User: The target is a bacterial response regulator: MKKILVVEDDPVNQMILMDFLAANGYQTIAAASGPEGIEQFDKTGPDLCLVDVQLPRKNGFELVREIKSRGTSTPVLLMSAVYTDQDQSTRTVQLGTLADGYLTKPFDLVYLLAQVRQLLGEASG

The starting binder is a nanobody: QVQLQESGGGLVQPGGSLRLSCAASGSTSSIAVTGWYRQAPGKQREQVATISPLGRTKYADSVKGRFTISRDNAKNTVYLQMNSLKPEDTAVYYCNAYLLKGLLDTTESWGQGTQVTVSS

This is the structural model for those sequences.
Amino acid sequence: MKKILVVEDDPVNQMILMDFLAANGYQTIAAASGPEGIEQFDKTGPDLCLVDVQLPRKNGFELVREIKSRGTSTPVLLMSAVYTDQDQSTRTVQLGTLADGYLTKPFDLVYLLAQVRQLLGEASG
Amino acid sequence: QVQLQESGGGLVQPGGSLRLSCAASGSTSSIAVTGWYRQAPGKQREQVATISPLGRTKYADSVKGRFTISRDNAKNTVYLQMNSLKPEDTAVYYCNAYLLKGLLDTTESWGQGTQVTVSS
Repeated sequence: MKKILVVEDDPVNQMILMDFLAANGYQTIAAASGPEGIEQFDKTGPDLCLVDVQLPRKNGFELVREIKSRGTSTPVLLMSAVYTDQDQSTRTVQLGTLADGYLTKPFDLVYLLAQVRQLLGEASG
Repeated sequence: QVQLQESGGGLVQPGGSLRLSCAASGSTSSIAVTGWYRQAPGKQREQVATISPLGRTKYADSVKGRFTISRDNAKNTVYLQMNSLKPEDTAVYYCNAYLLKGLLDTTESWGQGTQVTVSS
């Protein structure tokens, strides 16, 4: 069973994502901050990370950089709120090359599942 | 879309127990998180407990060990068992549901509230 680390500080959003992924056959691990996310990544060795850009004390772009600096091939999928076109193009180009994909909130949970399956190399259904 | 109806409030002595019920009707398959909030006179509304359809729970620190949230999926009902009640628990208790229609962008539905009074 593949493990997914969910790094999300909003407890309602975290609960929704954890339930959805667990219902679709994944083991889920929660973290509510950048530091907790790194701790759980190191402790549990997840098969995929789902990371919110807006986190306390360490933003999600910095978390992706730190995860990738460990020399791991673990896919990282970013989630972000809608930004202006100017903000989105600048940030996406500069920081998005570190992540393996990104989702702009609000996003379709079925689309999230498709992205997760693709990044894990699972057959598309 | 979703209608929430609370019941079970009332007057109780300190140390007593009450069980609140929140019955949901309408588009209940869209409910992603259900919870209880409370508002005491002159205070801001605060989260008490939440529960997901798969049974994940979260509690405010002030009620941990005394309150238990649970659900009956067949009845579309969420319960709050309140034990060892204190005067500080006196408030209007509201049921809340976060609704999800396939997007991670929820809307909320609220009940009308039920009064809980703990007095010596």

Where do they meet?

Expert: The nanobody covers a helical stretch of the target from P11 to D19, along with nearby T28 and the segment from P106 to L109. Numbering is sequential along each chain, with no antibody scheme applied. All structures and binding changes here are computational predictions, not observations.

User: What does R56->Q do in the binder's CDR2?

Expert: It is predicted to be damaging. R56 forms a salt bridge with target D19, hydrogen bonds to T28 and lies against M18. Glutamine is shorter and uncharged, so it probably cannot maintain that network. The variant has no reliable binding pose, and the starting design remains the current lead.

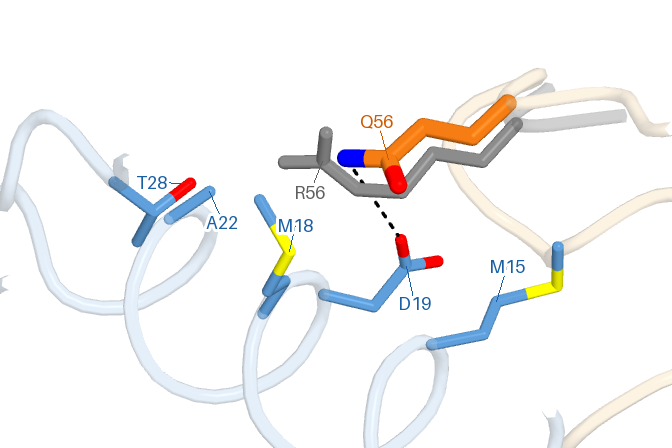
R56->Q near target M18, D19 and T28, with the old side chain gray, the new one orange and target residues blue. Only one of the repeated predictions is pictured each time, with dashes for its possible hydrogen bonds; some don't hold up in repeat predictions, and the text doesn't count them.

User: What about V33->F in CDR1?

Expert: This edit is predicted to be damaging and is dropped. V33 nestles against target V12 and M15, while the phenylalanine variant cannot be placed with confidence. Both side chains are hydrophobic, so the likely problem is too little room for a ring.

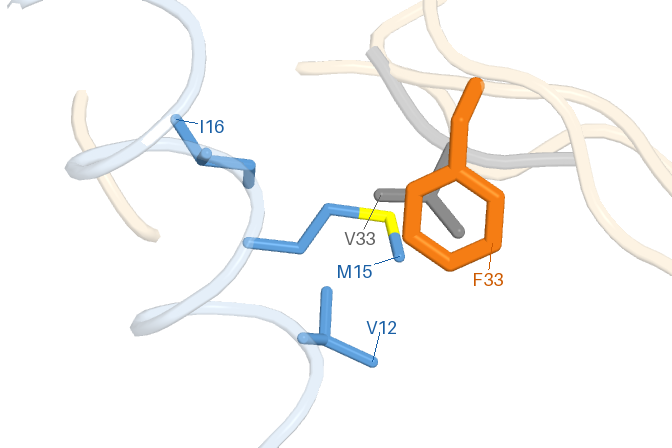
V33->F beside target V12, M15 and I16.

User: And L104->N in CDR3?

Expert: The prediction is that it is damaging, so leucine stays. L104 sits among target N13, I16, L17 and F107, and its backbone hydrogen bonds to that of F107. With asparagine, the pose becomes uncertain. A polar amide is probably a poor match for this largely hydrophobic pocket.

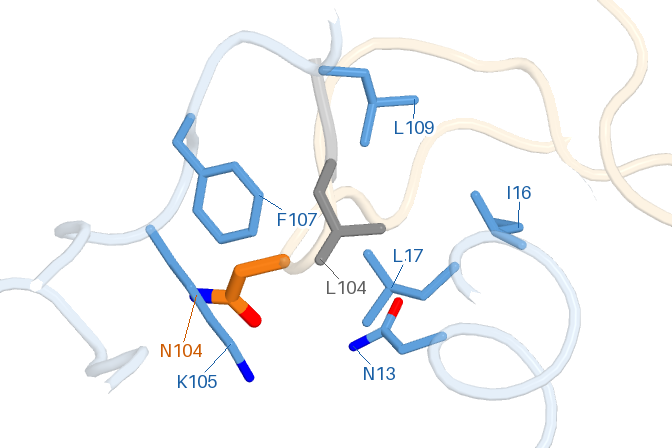
L104->N, overlaid on the earlier design's pose, among target N13, I16, L17 and F107.

User: How does L54->S fare in CDR2?

Expert: It is predicted to be damaging and is set aside. L54 rests on target D19 and hydrogen bonds to it through the binder's backbone. Serine could in principle keep that bond, yet no dependable pose emerges, which suggests that leucine's bulk helps seat the loop.

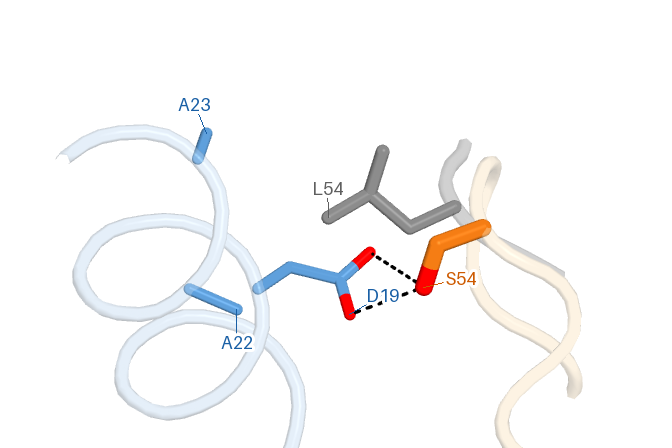
L54->S near target D19, A22 and A23.

User: What happens with S52->D in the same loop?

Expert: Aspartate is predicted to be damaging, so the current lead keeps serine. S52 contacts target M15 and hydrogen bonds to D19, whereas the variant lacks a convincing pose. The edit would put a larger, negative side chain next to D19, plausibly causing both crowding and repulsion.

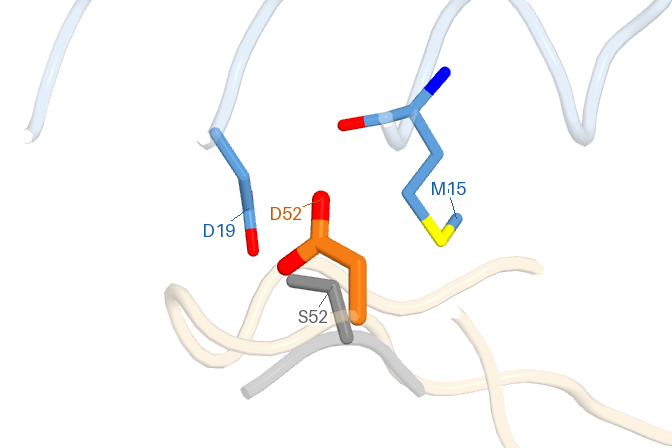
S52->D, overlaid on the earlier design's pose, beside target M15 and D19.

User: What about K58->N, further along CDR2?

Expert: This edit is predicted to be advantageous, and the variant becomes the current lead. K58 leans on target P11, while N58 only grazes P11 and M15. Removing a charge beside these nonpolar residues may help, but the contacts do not explain the gain.

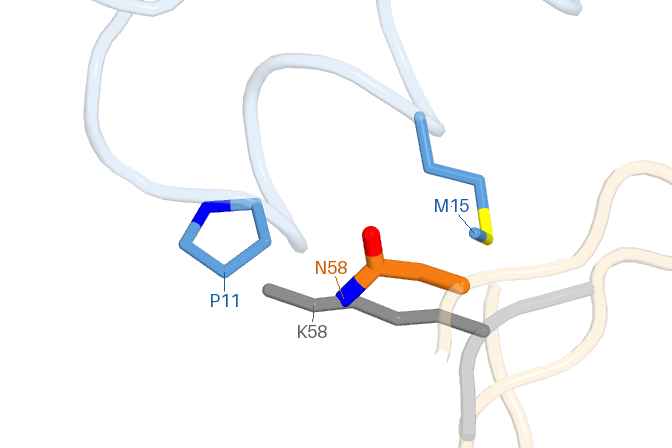
K58->N near target P11 and M15.

User: And I51->V, also in CDR2?

Expert: It is predicted to be tolerated, with essentially no change. Both isoleucine and valine merely brush target M15, so losing one carbon probably alters little at the interface. The current lead retains I51.

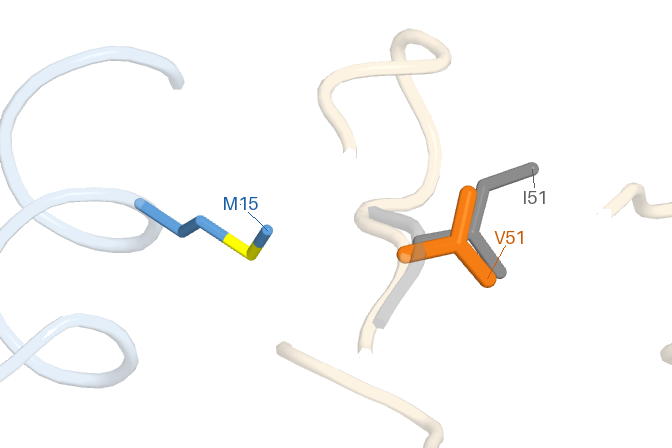
I51->V near target M15.

User: What does R56->I do?

Expert: It is predicted to be severely damaging and is discarded. In the current lead, R56 lies along target M15 and M18, hydrogen bonds to T28 and the M18 backbone, and pairs with D19. Isoleucine cannot make those polar interactions, and the variant has no trustworthy pose. Together with the glutamine result, this suggests the site needs arginine's reach and charged tip.

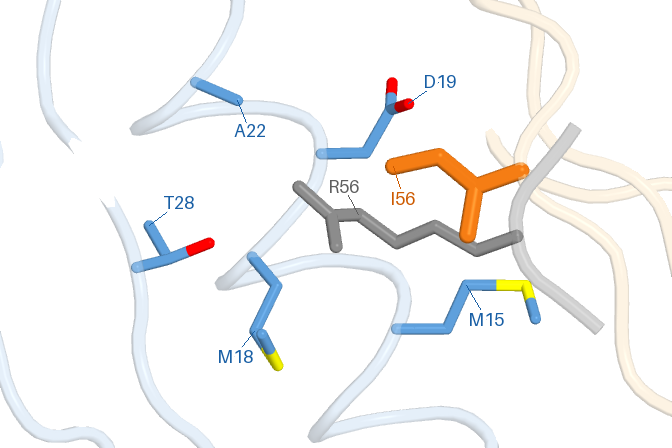
R56->I near target M15, M18, D19 and T28.

User: How about G102->R in CDR3?

Expert: Arginine is predicted to be advantageous, and this variant takes over as the current lead. G102 offers only a backbone hydrogen bond to the backbone of target L109. R102 keeps that bond and also lies against target D108, forming a salt bridge with it. The added contact, the complementary charge or a less flexible loop could each contribute.

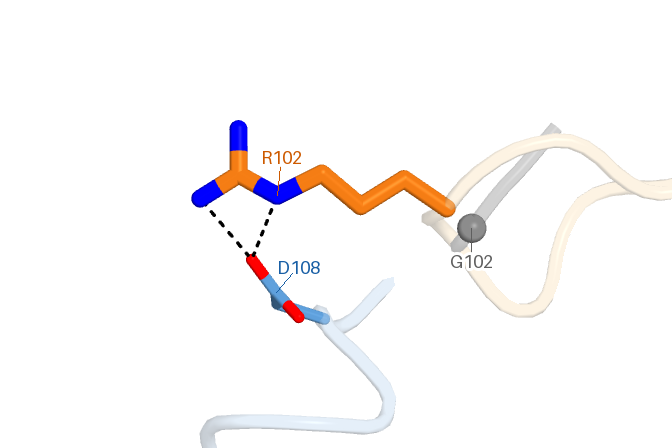
G102->R beside target D108.

User: What comes of P53->V in CDR2?

Expert: The edit is predicted to be advantageous and joins the current lead. P53 hardly reaches target D19, but V53 hydrogen bonds to it through the binder's backbone. Proline lacks a backbone NH, so the benefit probably comes from supplying that donor to the target's carboxylate.

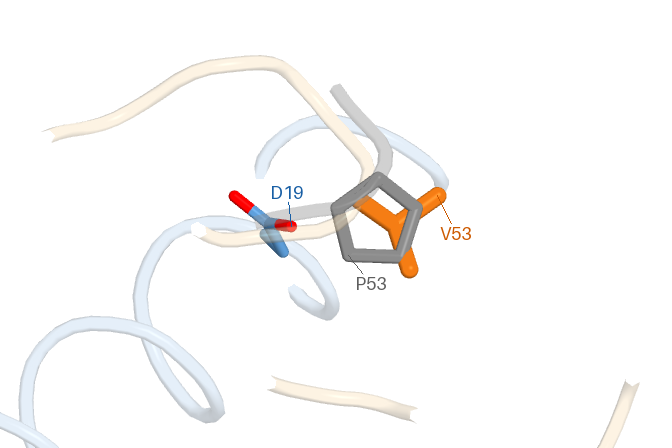
P53->V beside target D19.

User: And S52->T, next door?

Expert: Threonine is predicted to be severely damaging, so serine stays. S52 fits against target M15 while hydrogen bonding to D19. Threonine also has a hydroxyl, yet the variant cannot be positioned reliably. Its extra methyl group may not fit, and a tight space would also be consistent with the aspartate result.

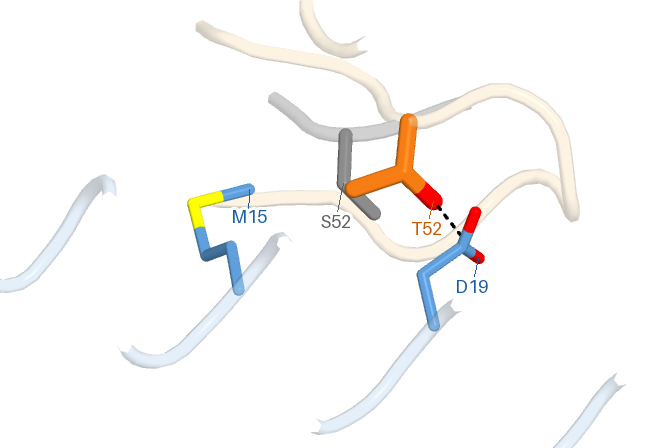
S52->T beside target M15 and D19.

User: What about T34->M in CDR1?

Expert: It is predicted to be tolerated, leaving binding about the same. Neither threonine nor methionine makes lasting contact with the target, which probably explains the indifference. The edit is not carried forward.

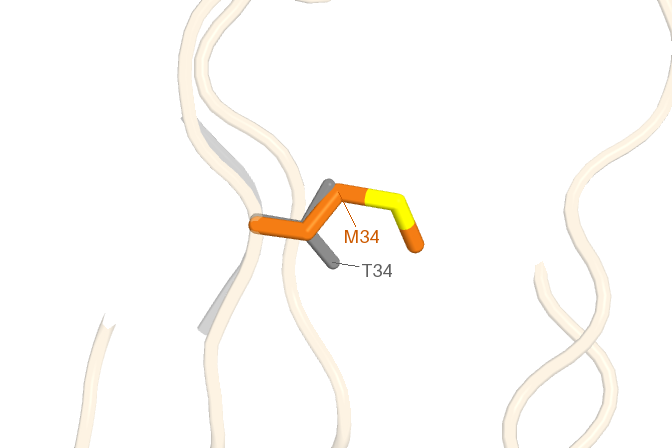
T34->M, with no target residue close enough to be drawn.

User: How does R102->K compare in CDR3?

Expert: Lysine is predicted to be tolerated, with no clear gain or loss, and the current lead keeps arginine. R102 now touches target D108 and V110 and forms the salt bridge to D108. K102 retains only the backbone bond to target L109. That salt bridge therefore seems dispensable, and is unlikely to be the whole reason arginine improves on glycine.

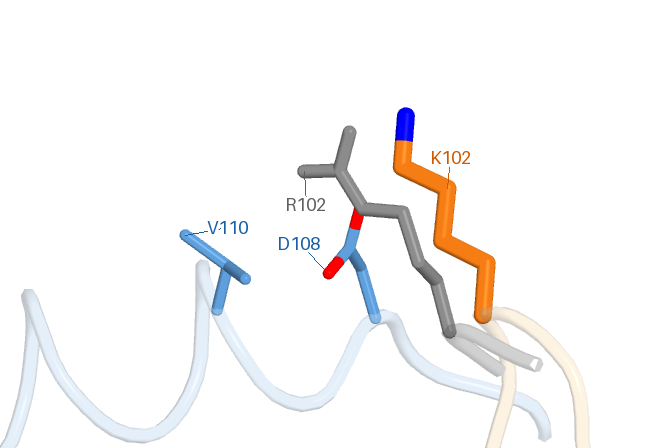
R102->K near target D108 and V110.

User: What does L104->F do?

Expert: It is predicted to be advantageous, making this variant the current lead. F104 keeps leucine's contacts with target N13, L17 and F107 and adds E8, M79, K105 and P106. It gives up I16 and the backbone bond to F107.

Its neighbours adjust too. Binder R102 gains contact with target P106 and F107 but loses its salt bridge to D108 and its backbone bond to L109. Binder L103 leaves target D108 and picks up L17. Fuller packing of the pocket seems to outweigh the lost bonds, and a preference for hydrophobic bulk also fits the asparagine result.

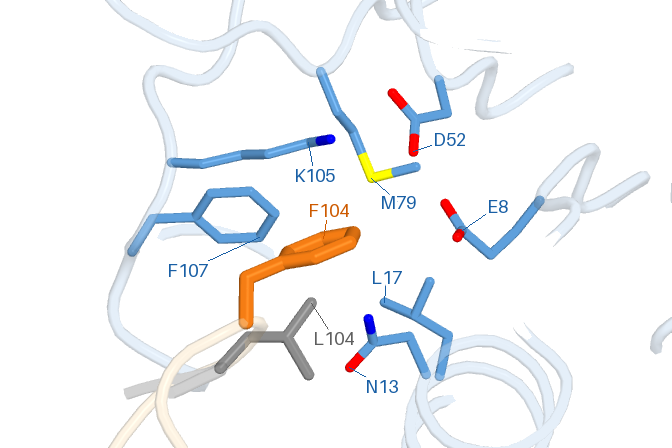
L104->F among target E8, N13, L17, M79, K105 and F107.

User: And Y98->M in CDR3?

Expert: Methionine is predicted to be damaging, so tyrosine is retained. Both side chains rest on target V12, so the contacts alone do not account for the loss. The rigid ring may cover that surface or support the loop better.

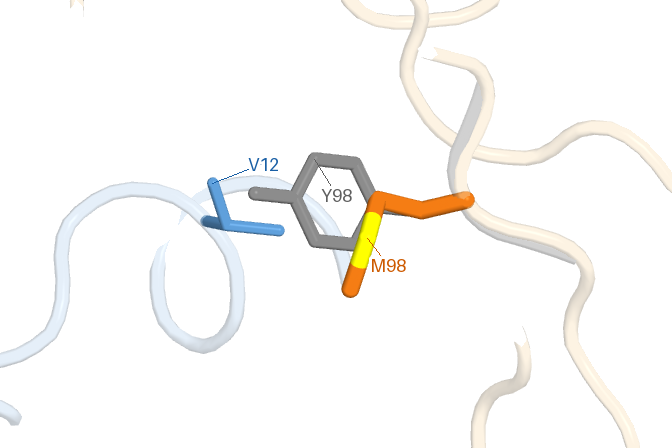
Y98->M beside target V12.

User: Which design is best overall?

Expert: The one combining P53->V, K58->N, G102->R and L104->F. It is predicted to bind far better than the start, with a confidently modelled interface.

Its sequence is: QVQLQESGGGLVQPGGSLRLSCAASGSTSSIAVTGWYRQAPGKQREQVATISVLGRTNYADSVKGRFTISRDNAKNTVYLQMNSLKPEDTAVYYCNAYLLKRLFDTTESWGQGTQVTVSS

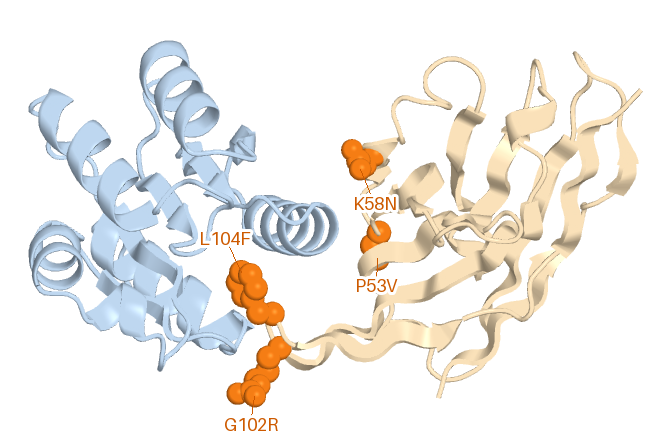
The whole final complex, with the target pale blue, the binder pale orange and side chains that differ from the start as orange spheres.

User: What does this target want from a binder?

Expert: The predictions favor a polar network around target D19, built from a small serine at binder position 52, backbone hydrogen bonds from V53 and L54, and an arginine at 56 that also reaches target T28.

They also favor hydrophobic packing sized to each spot. On the binder, that means compact V33 against target V12 and M15, aromatic Y98 on target V12, and a large ring at 104 in the pocket lined by target L17, M79 and F107. Binder L100 and L103 add contacts around target L109, though no variant tests them. Binder position 102 suits arginine or lysine, and 58 prefers asparagine to lysine, while 34 and 51 accept the edits tried without benefit.

In the binder, the predictions argue against enlarging S52 or V33, shrinking L54, replacing R56, keeping proline at 53, trading the Y98 ring for methionine, or putting a small polar side chain at 104.